Nanobody variants against a PadR-family transcription regulator

An isoleucine on one of the target's helices sits amid a patch of nonpolar side chains, bordered by charged ones, where the starting nanobody (VHH) is modelled to bind. The target is Transcription regulator PadR N-terminal domain-containing protein, and the sequence shown may be one domain of it. Every structure here, and the effect of every sequence change, is computed rather than measured.

Target sequence: MTEAGPLHDLTAFQRDLLVVTAKNDGAKGLRLKAELEDLYGEEVNHGRLYPNLDTLVQKGLISKSERDKRTNEYRVTARGRRELSHHIRWLIAADDEVEA

Starting binder: QVQLVESGGGSVQAGGSLRLSCAASGNTSRILAMGWFRQGPGKEREGVASIITIVDITYYTDSVKGRFTISQDNAKNTIYLQMNSLKPEDTAMYFCAGWLPTARRSRKRGLTSYWGRGTQVTVSS

Predicted starting complex, target first:
């Protein structure tokens, strides 16, 4: 399997959101919003956040489950964990100071 | 900025065990991965084991599989390398490395690496 993984098709925002979700596995959308805002130092509105979470769900990188009737939890899937680890290892291998 | 400090190196007889620690301090919340590298006498530095800390997935070079175990304690921002069944060829300076996203304003894209000073491991026959 030599084709680019789903992370190459993601925007920078979507990759950051995937990382934030991995670091906060099982978090609600508002928690992920707050974590992204902390990372960026600026506001992230609902209209940007939730469509991008849905894209990650559609790509099979995270899963969405109902915590209660008004709240969803987000988790990184096994595929999401694998693709994220491969991407990070690829970046490490490209680091001039490392031969992996 | 991140600082990495290794500990646990020393001398041991072949067949023995050692446990290395690498404590990270500073801006550690952005660390995505950490790992161990080693450089033996007259050899190039080589990867030993790594952990993608955000997803807890580990990797090992073939020569240490089954003998070495990398692990993490997220609360302490520390990784460990348990080294069992040590051989003279494991003799090397062992370095800890950590990787963070490159700053948004940096000209270098991808990850920025930080390195410890190293800890010596010597295995005598």

Numbering runs sequentially along each chain and follows no antibody convention. Each variant is made from the best design so far and compared with it.

The first variant is I54E, in the binder's CDR2 loop, where I54 rests against target V19, K23, L84 and I88. The predicted outcome for engagement of the target is a large loss. The variant cannot be placed on the target with confidence, probably because glutamate brings a charge into a mostly nonpolar pocket, at a cost that nearby K23 does not repay. I54 stays.

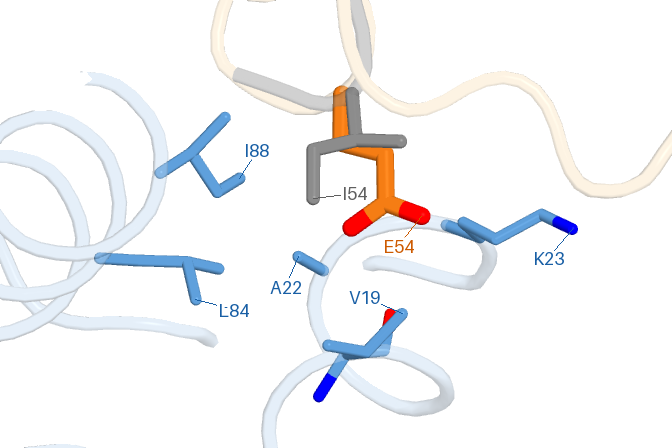
I54E laid onto the earlier design's pose, with the old side chain gray, the new one orange and target V19, A22, K23, L84 and I88 blue. Throughout, dashed lines are the polar contacts of just the one model drawn; the text goes by what most predictions agree on, which may be fewer bonds.

I52V shortens a CDR2 side chain that lies against target S85 and I88. Predicted binding, relative to the best design so far, moves neither clearly up nor down. Valine keeps both contacts, so the extra methyl group of isoleucine seems dispensable. The replacement is not carried forward.

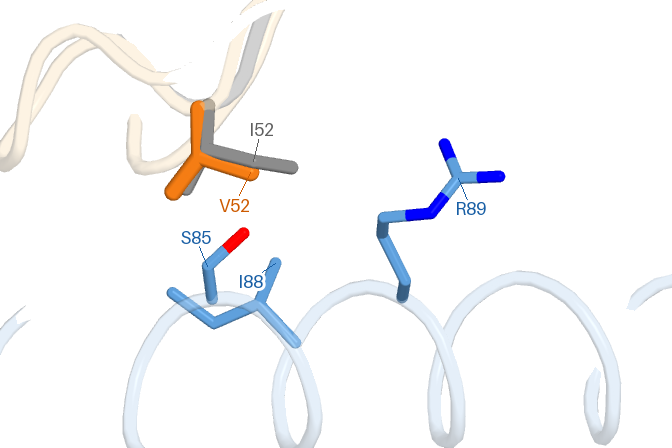
I52V with target S85, I88 and R89.

L32F puts an aromatic ring in CDR1, where leucine only grazes target V19 and I88. It appears strongly detrimental to predicted binding. F32 meets I88 and binder I54 gains target A22, but binder W99 loses target V98. The ring may be too bulky to fit without shifting the binder. L32 stays.

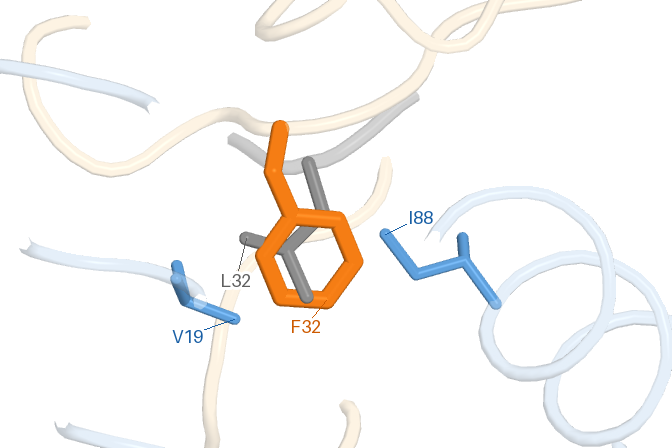
L32F with target V19 and I88.

V55A and R104S come together. V55 in CDR2 leans on target R81, and R104 in CDR3 brushes target Y40. In this binder, the pair sharply reduces predicted binding. A55 only skims R81 and S85, and S104 has no stable partner. The backbone of binder I54 gains a hydrogen bond to R81, while binder Y59 loses its bond to S85. Lost packing may matter, but the replacements cannot be judged separately, and neither is kept.

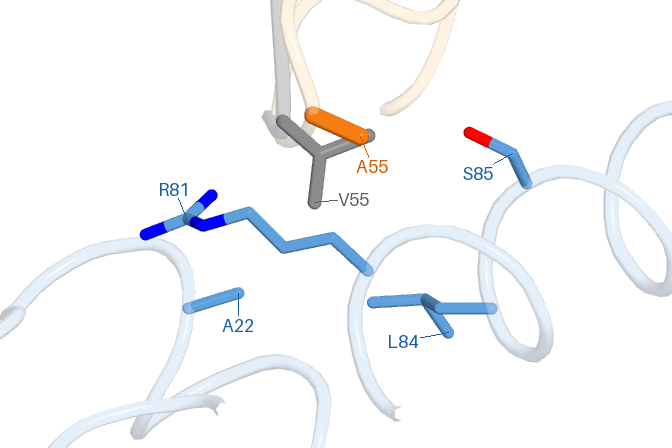
V55A with target A22, R81, L84 and S85.

I57P replaces a CDR2 residue that sits against target R81 and S85. The computed call on binding is unfavorable. Proline makes only marginal contact with S85, and the hydrogen bond from binder Y59 to S85 disappears. Proline likely covers less of the helix and may also strain the binder's backbone. I57 stays.

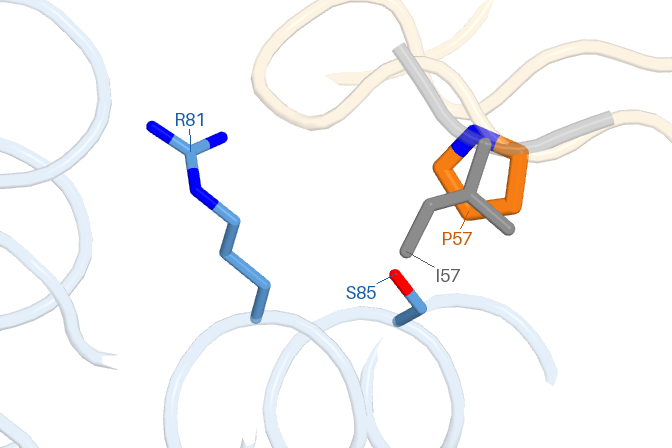
I57P with target R81 and S85.

L111V trims a CDR3 residue in contact with target L91 and I92. With this replacement, the binder is expected to bind about as strongly. Valine holds both residues and reaches target D95, and binder L32 settles against target I88. Binder F37 and W99 lose target V98, and binder S113 loses its hydrogen bond to D95. These changes may offset each other or simply matter little. L111 stays.

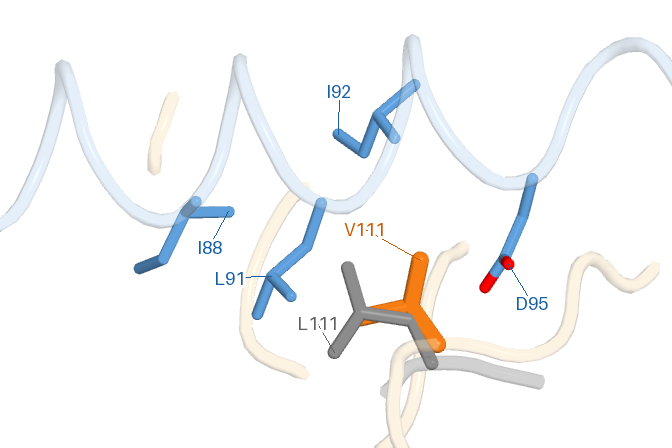
L111V with target I88, L91, I92 and D95.

A33L enlarges a CDR1 residue that lies just within reach of target I88 and I92. The modelled result is a large loss of engagement. No reliable bound arrangement emerges, so there are no new contacts to read. Plausibly the space around alanine is too tight for leucine. A33 stays.

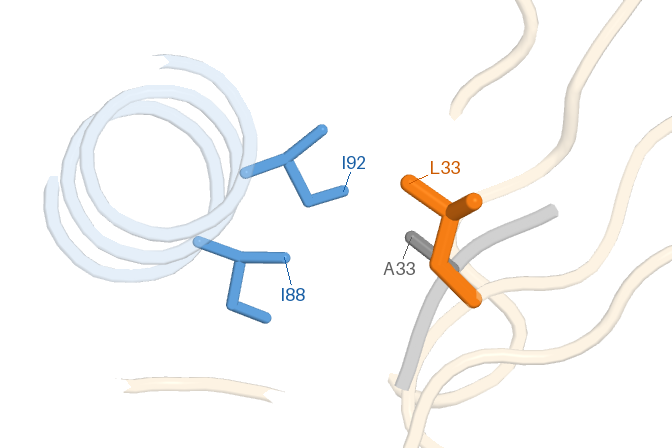
A33L with target I88 and I92.

L111I changes the branching of the binder side chain that covers target L91 and I92. Computed binding stays roughly level. Isoleucine preserves both contacts, although binder F37 and W99 again let go of target V98. The position seems to accept several branched aliphatic shapes, and those V98 contacts look expendable. The replacement is not kept.

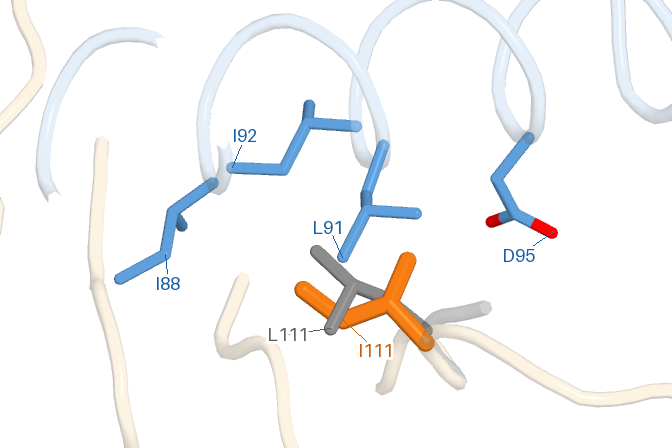
L111I with target I88, L91, I92 and D95.

Y59A removes a CDR2 ring that hydrogen-bonds to target S85 and lies along target R89. It appears largely inconsequential for predicted binding. Alanine hardly reaches R89, but binder I52, I54 and V55 pick up target R89, A22 and L84, respectively. The rest of the loop may compensate for the missing tyrosine. The starting design remains the best design so far.

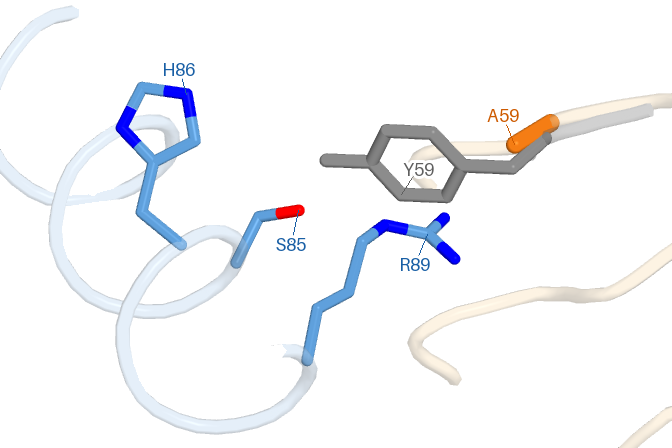
Y59A with target S85, H86 and R89.

L32I and I54L exchange isomers at two binder positions. L32 lightly touches target V19 and I88, while I54 sits among V19, K23, L84 and I88. Together they reduce predicted binding. I32 now presses on I88, whereas L54 gains target A22 and gives up I88. Leucine may fit the pocket less well, although position 32 could equally be responsible. Both are dropped.

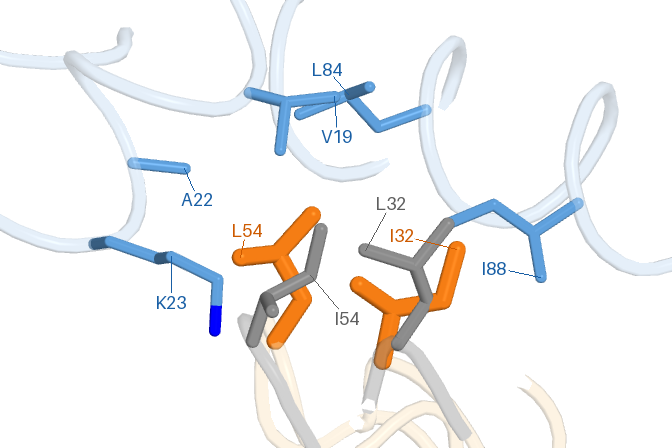
I54L and L32I with target V19, A22, K23, L84 and I88.

P101Y replaces a CDR3 proline that has no consistent contact with the target. The computed verdict on binding is favorable. Y101 hydrogen-bonds to target D16 and lies against both D16 and L39. Binder A103 gains target L39 and Y40, and binder L32 gains I88, while binder F37 loses V98. Tyrosine probably suits this mixed surface by offering a ring to the leucine and a hydrogen bond to the aspartate; removing proline may also let the loop settle. P101Y is carried forward.

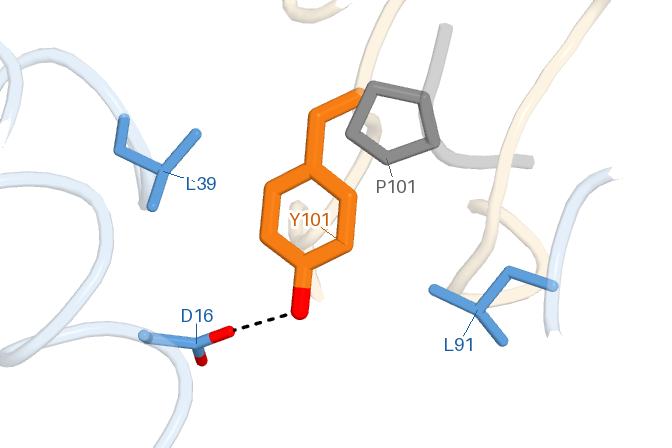
P101Y with target D16, L39 and L91.

I52V is now tried in the design carrying Y101, where binder I52 still contacts target S85 and I88. So edited, the binder is predicted to bind about as strongly. Valine again makes the same contacts, suggesting that either branched side chain covers this spot. I52 stays.

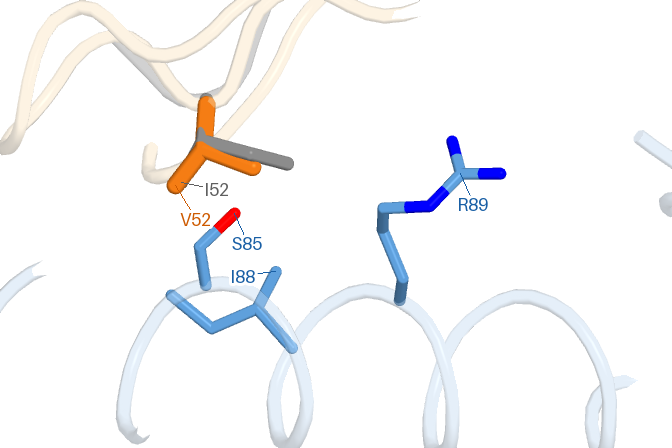
I52V beside target S85, I88 and R89.

L32D is paired with R109K. In the best design so far, binder L32 rests on target V19 and I88, and R109 in CDR3 touches target A12 and forms a salt bridge with D16. The predicted outcome is a loss of engagement. D32 forms a salt bridge with target K23, while K109 only skirts target L91, A94, D95 and D96. Binder S29, R30 and I54 lose their contacts with K23, L39 and L84, respectively. The new charge pair apparently cannot make up for the disturbed interface, and neither replacement is kept.

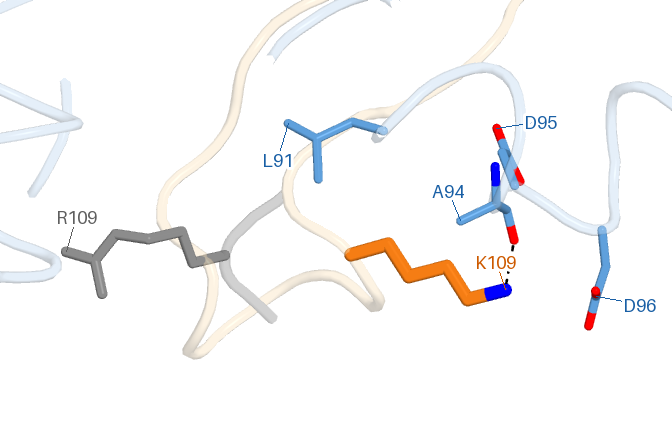
R109K, with the old binder laid onto the new pose, beside target L91, A94, D95 and D96.

R30G is combined with Y59D. R30 in CDR1 hydrogen-bonds to the backbone of target D38 and touches L39, while binder Y59 engages S85 and R89. Modelled binding moves little in either direction. G30 and D59 make only faint contact with target K23 and R89, respectively, but binder S50 gains a hydrogen bond to R89 and binder I52 closes against it. Neither original side chain seems essential. The pair is not carried forward.

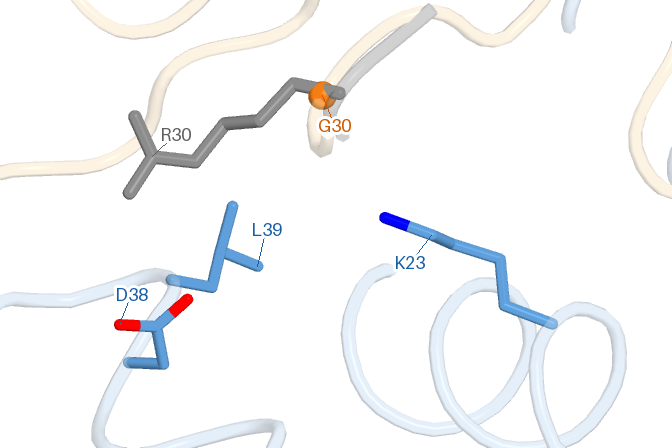
R30G with target K23, D38 and L39.

L32F and A33M enlarge neighbouring CDR1 residues. L32 contacts target V19 and I88, and A33 grazes I88 and I92. The combination appears highly detrimental to predicted binding. F32 reaches I88 and I92, and M33 meets I92, but binder I54 loses target L84 and binder I57 loses S85. As the earlier single replacements also suggest, there may be little room here, so that added bulk pushes CDR2 out of place. Both are dropped.

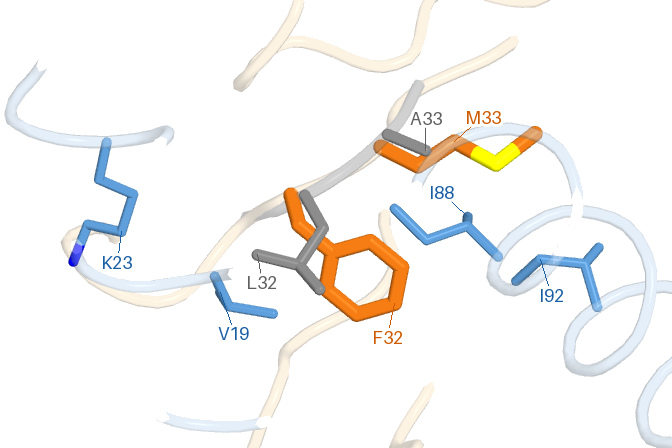
L32F and A33M with target V19, K23, I88 and I92.

I57E introduces an acid where the binder's isoleucine lies across target R81 and S85. In this binder, it lowers predicted binding. Glutamate keeps S85 but loses R81, forming no salt bridge with it. Binder Y59 loses its hydrogen bond to S85, and binder R104 loses target Y40. Taken with I57P, this suggests that the spot prefers a nonpolar side chain long enough to reach R81. I57 stays.

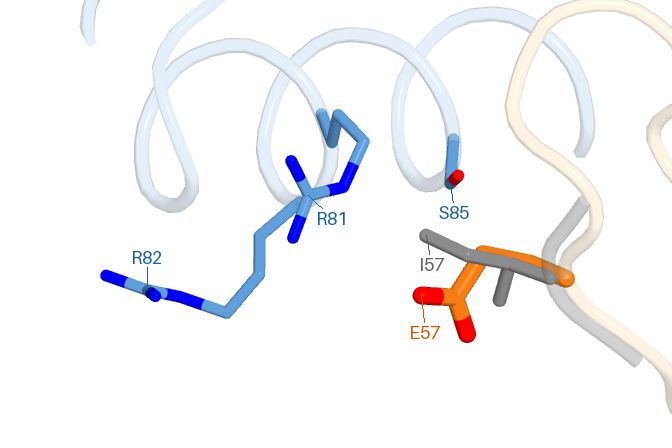
I57E with target R81, R82 and S85.

Y59T comes with R109D. Binder Y59 engages target S85 and R89, and binder R109 touches A12 and pairs with D16. The predicted effect on binding is judged unfavorable. T59, binder S50 and the backbone of binder I57 all hydrogen-bond to R89, while D109 finds no lasting partner. Since position 59 has tolerated other replacements, the likelier cause is the lost salt bridge to D16, though this variant does not isolate it. Neither is kept.

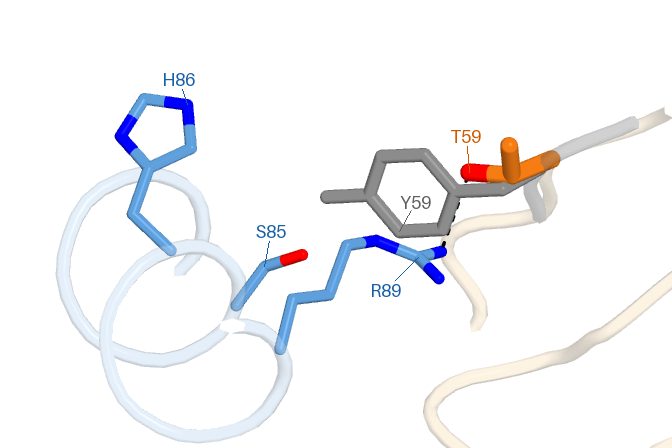
Y59T with target S85, H86 and R89.

R30N and L32V shorten two CDR1 side chains. R30 contacts the backbone of target D38 along with L39, and L32 contacts V19 and I88. With these replacements, the binder is expected to bind more strongly. N30 hydrogen-bonds to target K23, and V32 keeps I88. A neutral amide may suit the lysine's surroundings better than arginine, and valine may ease crowding, but the credit belongs to the pair. Both are carried forward alongside Y101.

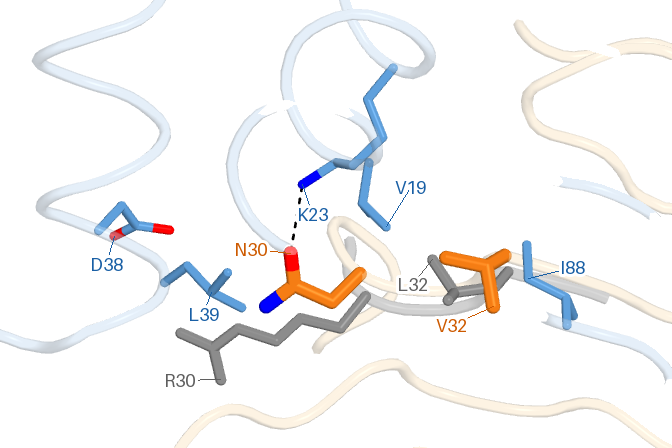
R30N and L32V with target V19, K23, D38, L39 and I88.

V32M is tried with Y59E. Binder V32 rests on target I88, and binder Y59 still bonds to S85 and lies along R89. The computed outcome for engagement is a loss. M32 spreads over target V19, K23 and I88, E59 forms a salt bridge with R89, and binder S50, I52 and I57 also gain R89. These added contacts do not explain the result. Crowding at position 32 is possible but not isolated, and both replacements are dropped.

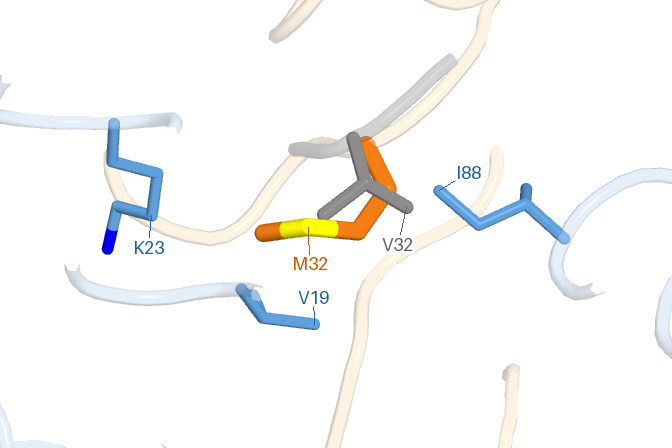
V32M with target V19, K23 and I88.

The best design overall carries R30N, L32V and P101Y. It is predicted to bind far better than the start, and its interface is modelled with confidence.

Final binder: QVQLVESGGGSVQAGGSLRLSCAASGNTSNIVAMGWFRQGPGKEREGVASIITIVDITYYTDSVKGRFTISQDNAKNTIYLQMNSLKPEDTAMYFCAGWLYTARRSRKRGLTSYWGRGTQVTVSS

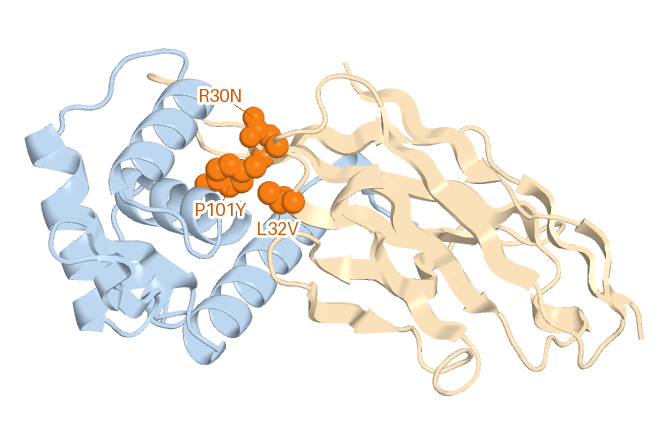
The whole final complex, with the target pale blue, the binder pale orange and the side chains that differ from the start as orange spheres.

The predictions favor a binder that covers the target's nonpolar patch with branched aliphatic side chains. Binder I54 fills the pocket formed by target V19, A22, K23, L84 and I88, while binder V55 and I57 lie against R81. Binder position 52 accepts isoleucine or valine against S85 and I88. Position 111 accepts leucine, isoleucine or valine against L91 and I92, with binder W99 also covering I92. Binder Y59 is comparatively replaceable.

Around that patch, the predictions favor tyrosine at binder position 101, against target D16 and L39, and probably arginine at 109 for its salt bridge to D16. Binder A103 on target L39 and Y40, and binder R105 paired with target E42, extend this edge in the final model. In CDR1, the favored combination is asparagine at 30, bonding to target K23, with a compact valine at 32 and alanine at 33. The changes to avoid are an acid at 54 or 57, proline at 57, and bulky side chains at 32 or 33, even where they add contacts.